# Side-chain changes in a minibinder against a heptose bisphosphate phosphatase

An arginine on a surface loop, met by a cluster of acidic binder side chains, was the most distinctive residue of this site on D,D-heptose 1,7-bisphosphate phosphatase from Rhodobacterales. The binder was a 65-residue protein with two helices. All structures and binding effects described here were computed, not measured in a laboratory.

Target sequence: MGIPTVPKPIAFFDRDGTLIEDQCYHFDLSRLAWMPGAFEALRHLRAAGWRSVVVTNQSAVARGYSSEAEVERFNHEMVKEAAQTGAFIDVIEYCPYMAEAPVLRYRRHNHPDRKPNPGMILKHLPADPKTRSRSFLIGDKRSDIRAVTAAGITGHLYTPGDDLMRSVRQAIAQVSAKSDDG

Starting binder: MTEEERTIREFMKAFRFRLGLILEELRRTGDIETARKKLKELLKALEEFLEDIEEERERRRRRGR

Predicted starting complex, target first:
């Protein structure tokens, strides 16, 4: 028996400075600290019919301070920790590339996935225009907002330390008003 | 300082940082198995870096250097 696939809008998040405190090249799980309201925001989004996707530049790999395996292990534990509270992150996308990377195999001048390029966002955007227009990104950096603008969906600038649930409520209200008008 | 010398210096700074983190975690936890696995990963990163440096040197030689 096939289970119907229902397209859902996507709430995109930056990782460091948005969902969790910046790790500053320390991939130590004992330093994992969530932004205020992050779990509530993720639970609310799921209950309201959004998928949550993280899109993050991980320059530490390109600089040699970490590996993809280490990033993937940290991300896996992050997803697991959220899930223990009923907060779900469907996917974490990361870009390990940067211009002038010391680790030569990660040196790419303008990799399409490296924010402010929209590649990681575009990979997950639903094809349906109505569902796509209900998608948004919340991030704390200009590169996040530039990436979401290039992807053609709503961006919401977040100040680290603020209640993330407030930002999510505002973003939902903004994209819901657009959907009702169209 | 040449671009290669800068690249090597930057990598070795990061390498030393990672090694220090492994040693501190081992001291704190006593978890030899985790330290061994992380050291293997770090050694693999060094081997890959050395390979990449040699490949870049060969590319420069082909361009008429």
């Amino acid at each position: 028996m096939g289970i119907p696939t229902v397209p859902k809008p996507i709430a995109f998040f930056d990782r460091d400075g948005t969902l969790i405190e910046d790790q500053c090249y320390h991939f130590d799980l004992s330093r994992l600290a969530w932004m205020p309201g992050a779990f509530e925001a993720l639970r609310h989004l799921r209950a309201a019919g959004w998928r949550s996707v993280v899109v993050t530049n991980q320059s530490a790999v390109a600089r040699g301070y970490s590996s993809e395996a280490e990033v993937e292990r940290f991300n896996h534990e992050m997803v697991k920790e959220a899930a223990q509270t009923g907060a779900f992150i469907d996917v974490i996308e990361y870009c390990p590339y940067m211009a002038e990377a010391p680790v030569l195999r990660y040196r790419r001048h303008n990799h399409p996935d490296r924010k402010p390029n929209p590649g990681m966002i575009l990979k997950h955007l639903p094809a349906d225009p109505k569902t796509r227009s209900r998608s948004f990104l919340i991030g704390d950096k200009r590169s996040d907002i530039r990436a979401v603008t290039a992807a053609g969906i709503t961006g919401h600038l977040y100040t680290p330390g603020d209640d993330l649930m407030r930002s999510v409520r505002q973003a939902i209200a903004q994209v819901s008003a657009k959907s009702d008008d169209g | 300082m040449t671009e290669e010398e800068r690249t090597i210096r930057e990598f070795m700074k990061a390498f030393r940082f990672r090694l220090g983190l492994i040693l501190e975690e081992l001291r704190r936890t006593g978890d030899i198995e985790t330290a061994r696995k992380k050291l293997k990963e770090l050694l693999k990163a060094l081997e890959e870096f050395l390979e990449d440096i040699e490949e870049e040197r060969e590319r420069r030689r082909r361009r008429g250097r």

That arginine was the target's R105, paired with E48, E51 and D52 on the binder's second helix. The first helix ran from target P102, V103, L104 and R107 across to target G64, Y65, S66 and H26. A script chose the changes, making each variant from the best design so far.

1. D52I was predicted to make the binder hold the target far more loosely. On the second helix, D52 had lain against target L104 and R105 and formed a salt bridge with the arginine. Isoleucine might suit a neighboring leucine, but it cannot pair with a positive charge. The variant could not be placed reliably on the target, suggesting that the acid mattered more than added hydrophobic surface.

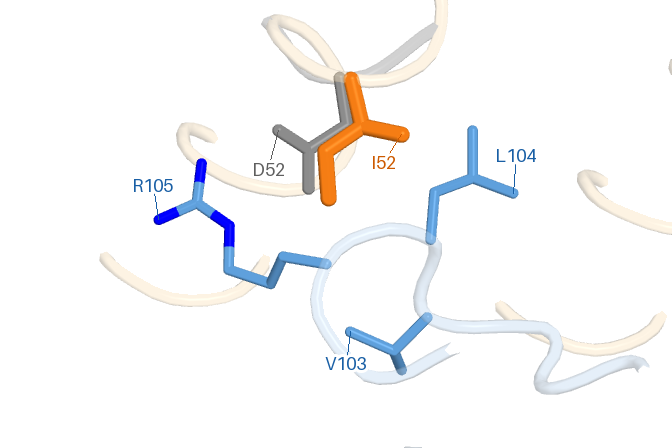
D52I laid onto the earlier design's pose near target V103, L104 and R105, with the old side chain gray, the new one orange and target residues blue. Throughout, dashed lines are the polar contacts of just the one model drawn; the text goes by what most predictions agree on, which may be fewer bonds.

2. Compared with the best design so far, R18E+E48D+D52N ranked far lower for predicted binding. R18, on the first helix, had rested against target Y65 and S66, while E48 and D52 had both paired with target R105. The changes reversed one charge, shortened one acid and neutralized another. No dependable binding arrangement emerged, and the loss could not be assigned to any one change.

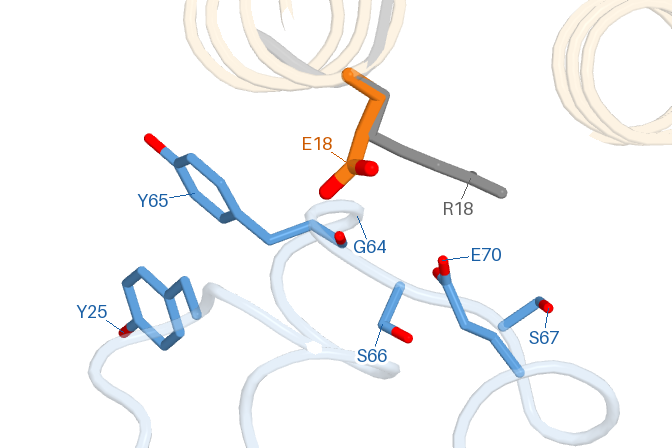
R18E laid onto the earlier design's pose, with target Y65, S66 and E70 among the residues drawn.

3. R18Y greatly weakened predicted binding. Arginine had offered target Y65 and S66 a long, flexible chain with a positive tip, not far from the acidic target E70. Tyrosine is neutral and carries a rigid ring, so either shape or charge may explain why the model found no convincing complex.

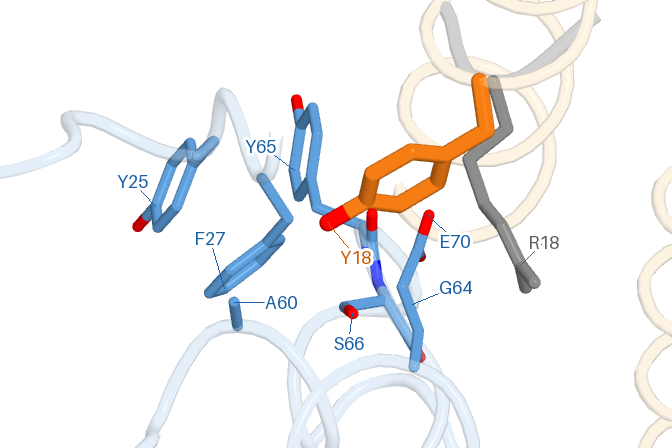
R18Y laid onto the earlier design's pose near target Y65, S66 and E70.

4. With A14G, the binder was expected to bind about as tightly as before. The methyl group of A14, on the first helix, had sat against target G64 and Y65. Glycine only grazed these residues and target R63, while binder F17 picked up contact with target Y25. The methyl seemed dispensable, but removing it brought no advantage, and alanine stayed.

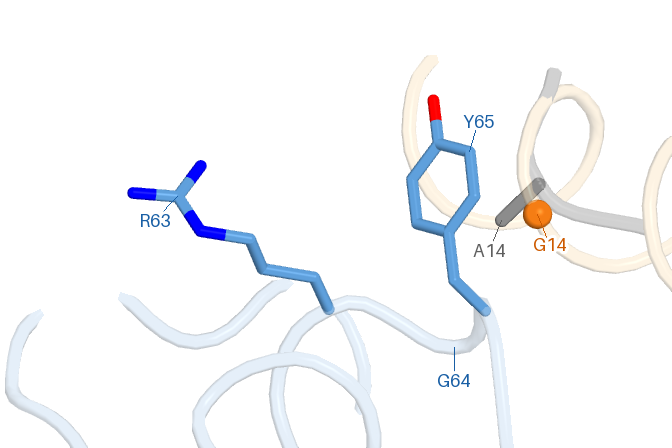
A14G beside target R63, G64 and Y65.

5. F17K+R18Q+D52R was flagged for a large predicted loss of affinity. It removed the ring that had lain against target H26 and Y65, neutralized the neighboring arginine, and put a positive charge where an acid had met target R105. Any of these could have contributed, and the variant's position on the target was left uncertain.

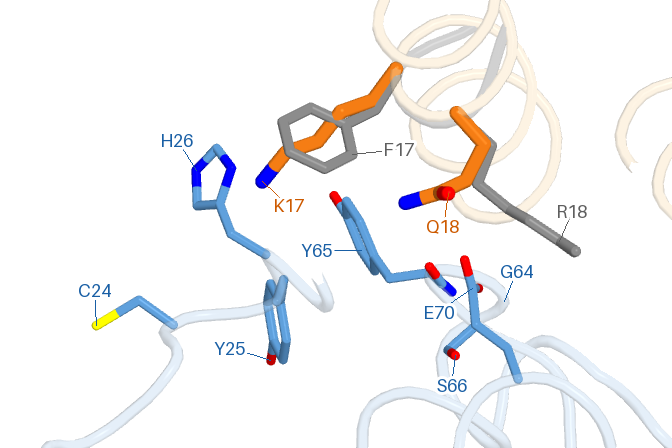
R18Q and F17K laid onto the earlier design's pose near target Y25, H26, Y65 and S66.

6. In the calculations, F49P was predicted to weaken binding severely. F49 had only brushed target P102, so lost contact alone seemed an unlikely cause. Proline lacks the backbone NH that a helix uses for hydrogen bonding, and it may have distorted the second helix between E48 and D52, both partners of target R105. No reliable complex was obtained.

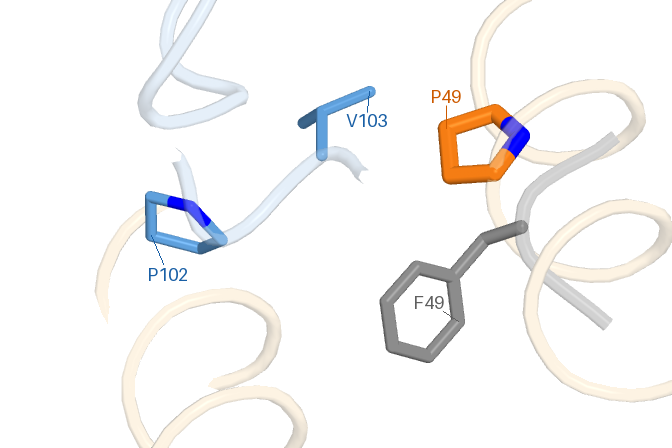
F49P near target P102 and V103.

7. F17I gave a binder predicted to hold the target more loosely. Isoleucine kept this first-helix position hydrophobic, but replaced a flat ring with a shorter, branched chain. The variant had no well-defined placement, and the aromatic target residues H26 and Y65 probably favored the reach and broad face of phenylalanine.

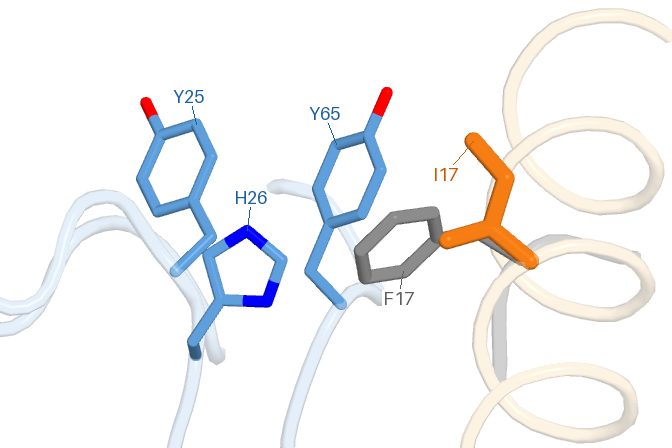
F17I beside target Y25, H26 and Y65.

8. Set against the best design so far, F11Y ranked far higher for predicted binding and was carried forward. On the first helix, tyrosine rested against target V103 just as phenylalanine had. Elsewhere, binder F17 gained contact with target Y25, and binder T7 lost contact with target L104. The added hydroxyl may have suited a partly polar edge of the interface, but no hydrogen bond to the target appeared, and the contacts did not explain so large a gain.

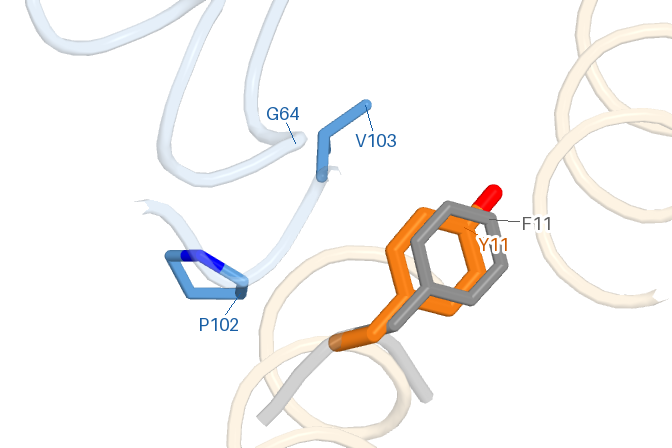
F11Y near target G64, P102 and V103.

9. E56D left predicted binding essentially unchanged. Late in the second helix, both acids touched target L104, so the extra methylene of glutamate appeared unnecessary. Binder F17 lost its contact with target H26 without evident cost. The change was not kept at this stage.

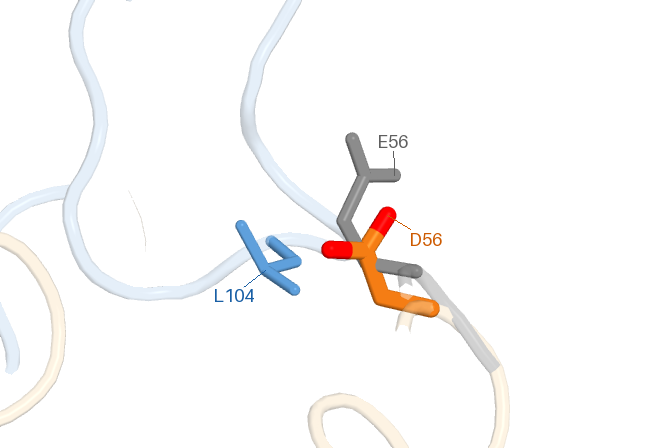
E56D beside target L104.

10. With T7M, the binder was expected to bind about as tightly as the best design so far. T7, early in the first helix, had touched target P102 and hydrogen-bonded to target R107. Methionine gave up that bond but reached both P102 and L104. Binder R6 gained a hydrogen bond to the backbone of target E100, while coming close to the like charge of R107. Gains and losses may have canceled, and threonine stayed.

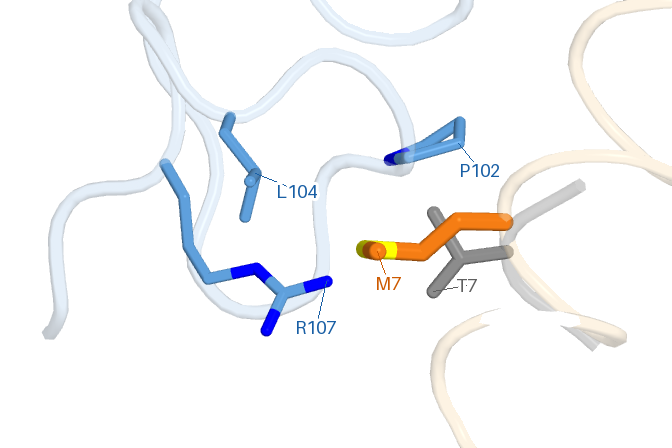
T7M near target P102, L104 and R107.

11. T7D registered a predicted gain in affinity and became the best design so far. Aspartate kept the contact with target P102 and turned the hydrogen bond to target R107 into a salt bridge, while binder F49 settled against target V103. Since the added hydrophobic contact of methionine had brought no net benefit, charge pairing with R107 was a likely source of the gain.

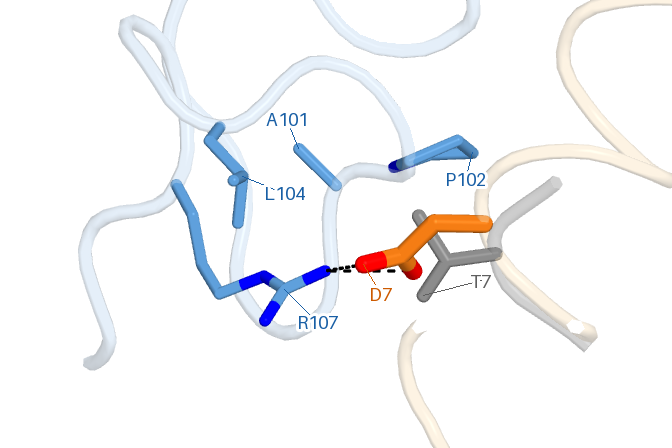
T7D near target A101, P102, L104 and R107.

12. R18F+R28L+D52N was predicted to weaken binding sharply. Binder R18 had lain along target Y65 and S66, binder R28 had paired with target D28, and binder D52 with target R105. All of these positions lost their charge, and no trustworthy complex resulted. This agreed with earlier losses involving positions 18 and 52, but left the separate effect of R28L unknown.

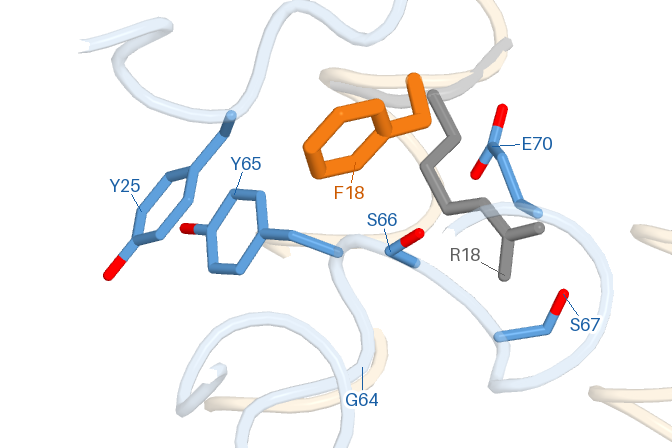
R18F laid onto the earlier design's pose near target Y65, S66 and E70.

13. A14S was predicted to loosen binding greatly. Serine kept alanine's contacts with target G64 and Y65 and added hydrogen bonds to the backbone of target R63 and G64, so the contacts alone did not account for the loss. Because glycine had been tolerated, this close approach may have had little room for anything larger than a methyl, or the new bonds may not have repaid the cost of stripping water from a hydroxyl.

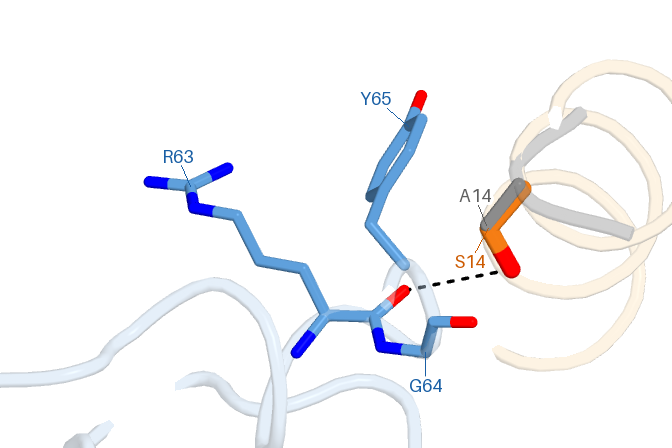
A14S beside target R63, G64 and Y65.

14. Relative to the best design so far, E3Y+R28K+D52E ranked far lower for predicted binding. Binder E3 had paired with target R107 and binder R28 with target D28, and neither replacement held a lasting contact. E52 kept the salt bridge to target R105 but no longer touched L104, and binder E48 lay less closely against R105. Binder R6 gained a salt bridge to target E100, while binder E41 approached the like charge of target E70. The lost pairings plausibly outweighed the new one, though no change was tested alone.

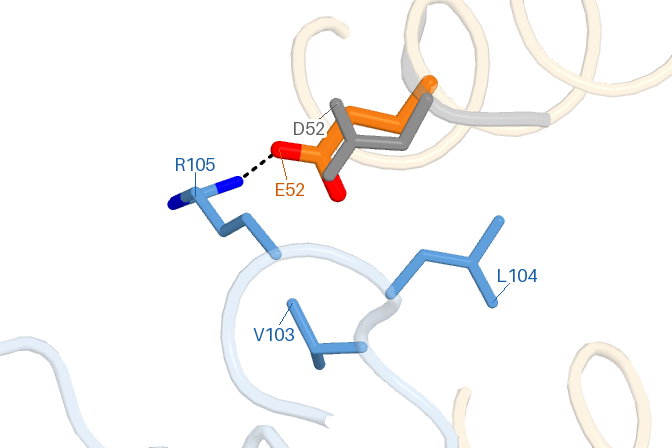
D52E beside target V103, L104 and R105.

15. K13R+E41K+E48Q weakened predicted binding. Position 13 only skimmed target Y65 with either side chain. On the second helix, K41 lost the salt bridge that glutamate had made with target R73, and Q48 still touched target R105 but had no charge to pair with it. Binder L21 also lost contact with target H26, and binder D52 lay less closely against R105. Removing the acids was a likely cause, but their shares could not be separated.

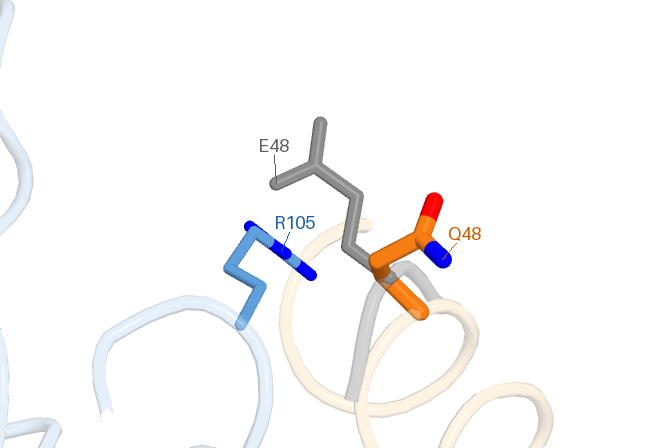
E48Q beside target R105.

16. With R18K, the binder was expected to bind less tightly. Lysine kept contact with target Y65 and formed a salt bridge with target E70, but lost S66, and binder E41 came close to the like charge of E70. The loss was milder than with tyrosine on an earlier design. Positive charge may therefore have supplied part of what this position needed, with arginine's reach and flat guanidinium group supplying the rest.

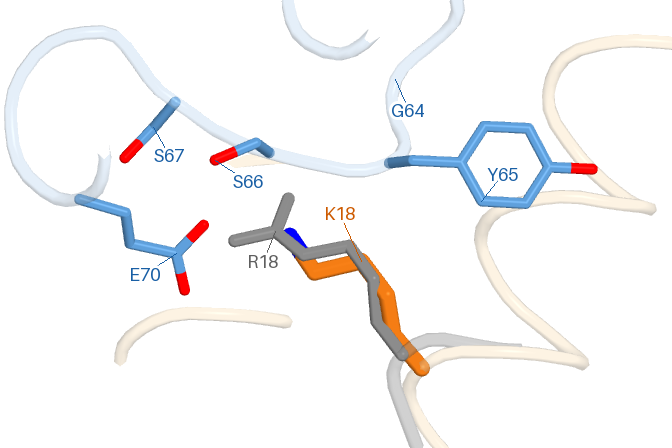
R18K near target Y65, S66 and E70.

17. E56D+R62E+R65E showed a predicted gain in affinity and was kept. D56 touched target L104 as glutamate had, and binder positions 62 and 65, at the C-terminal end, made no lasting target contact before or after. E56D alone had been neutral on an earlier design, which hinted at the charge reversals without isolating them. A more negative binder may have suited the arginine-rich site at long range, but direct contacts did not explain the gain.

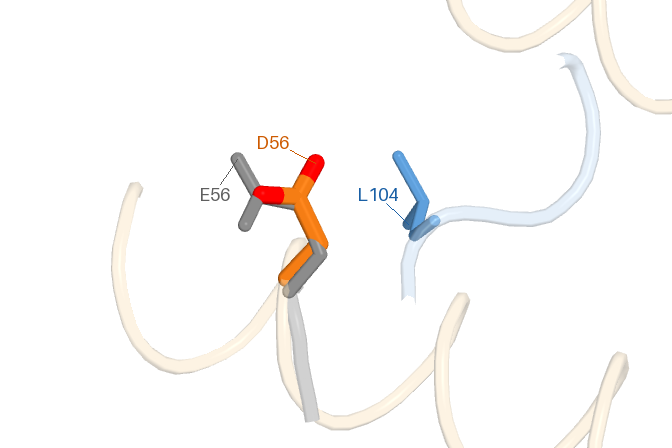
E56D shown with target L104.

The best design overall carried T7D+F11Y+E56D+R62E+R65E. It ranked far above the starting binder for predicted binding, and its interface was modelled with confidence.

Final binder: MTEEERDIREYMKAFRFRLGLILEELRRTGDIETARKKLKELLKALEEFLEDIEEDRERRRERGE

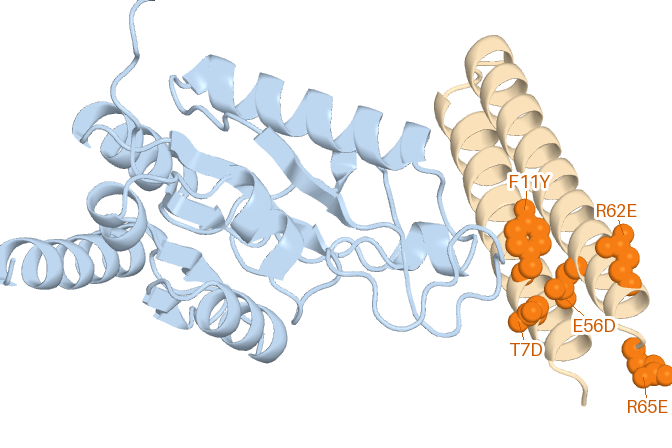
The whole final complex, with the target pale blue, the binder pale orange and the side chains that differ from the start as orange spheres.

For this target, the predictions favored acids facing the loop arginines: binder E3 and D7 at target R107, and binder E48 and D52 at target R105. Single changes supported this at positions 7 and 52. The pairings of binder E41 with target R73 and binder R28 with target D28 were also retained, though they were altered only in combinations.

Between these charges, the predictions favored tyrosine at binder position 11, against target G64 and V103, and phenylalanine at 17, against target Y25, H26 and Y65. Position 14 suited alanine or glycine beside target G64. Position 18 suited arginine, which in the final model lay along target Y65 and S66 and paired with E70. Either acid served at position 56, and a more acidic C-terminal end may have helped.

The predictions argued against replacing the charged partners of the site with neutral or like-charged residues, against proline within the second helix, and against serine at position 14. They also discouraged seemingly mild substitutions such as F17I and R18K, where the shape of the side chain appeared to matter as well as its chemical class.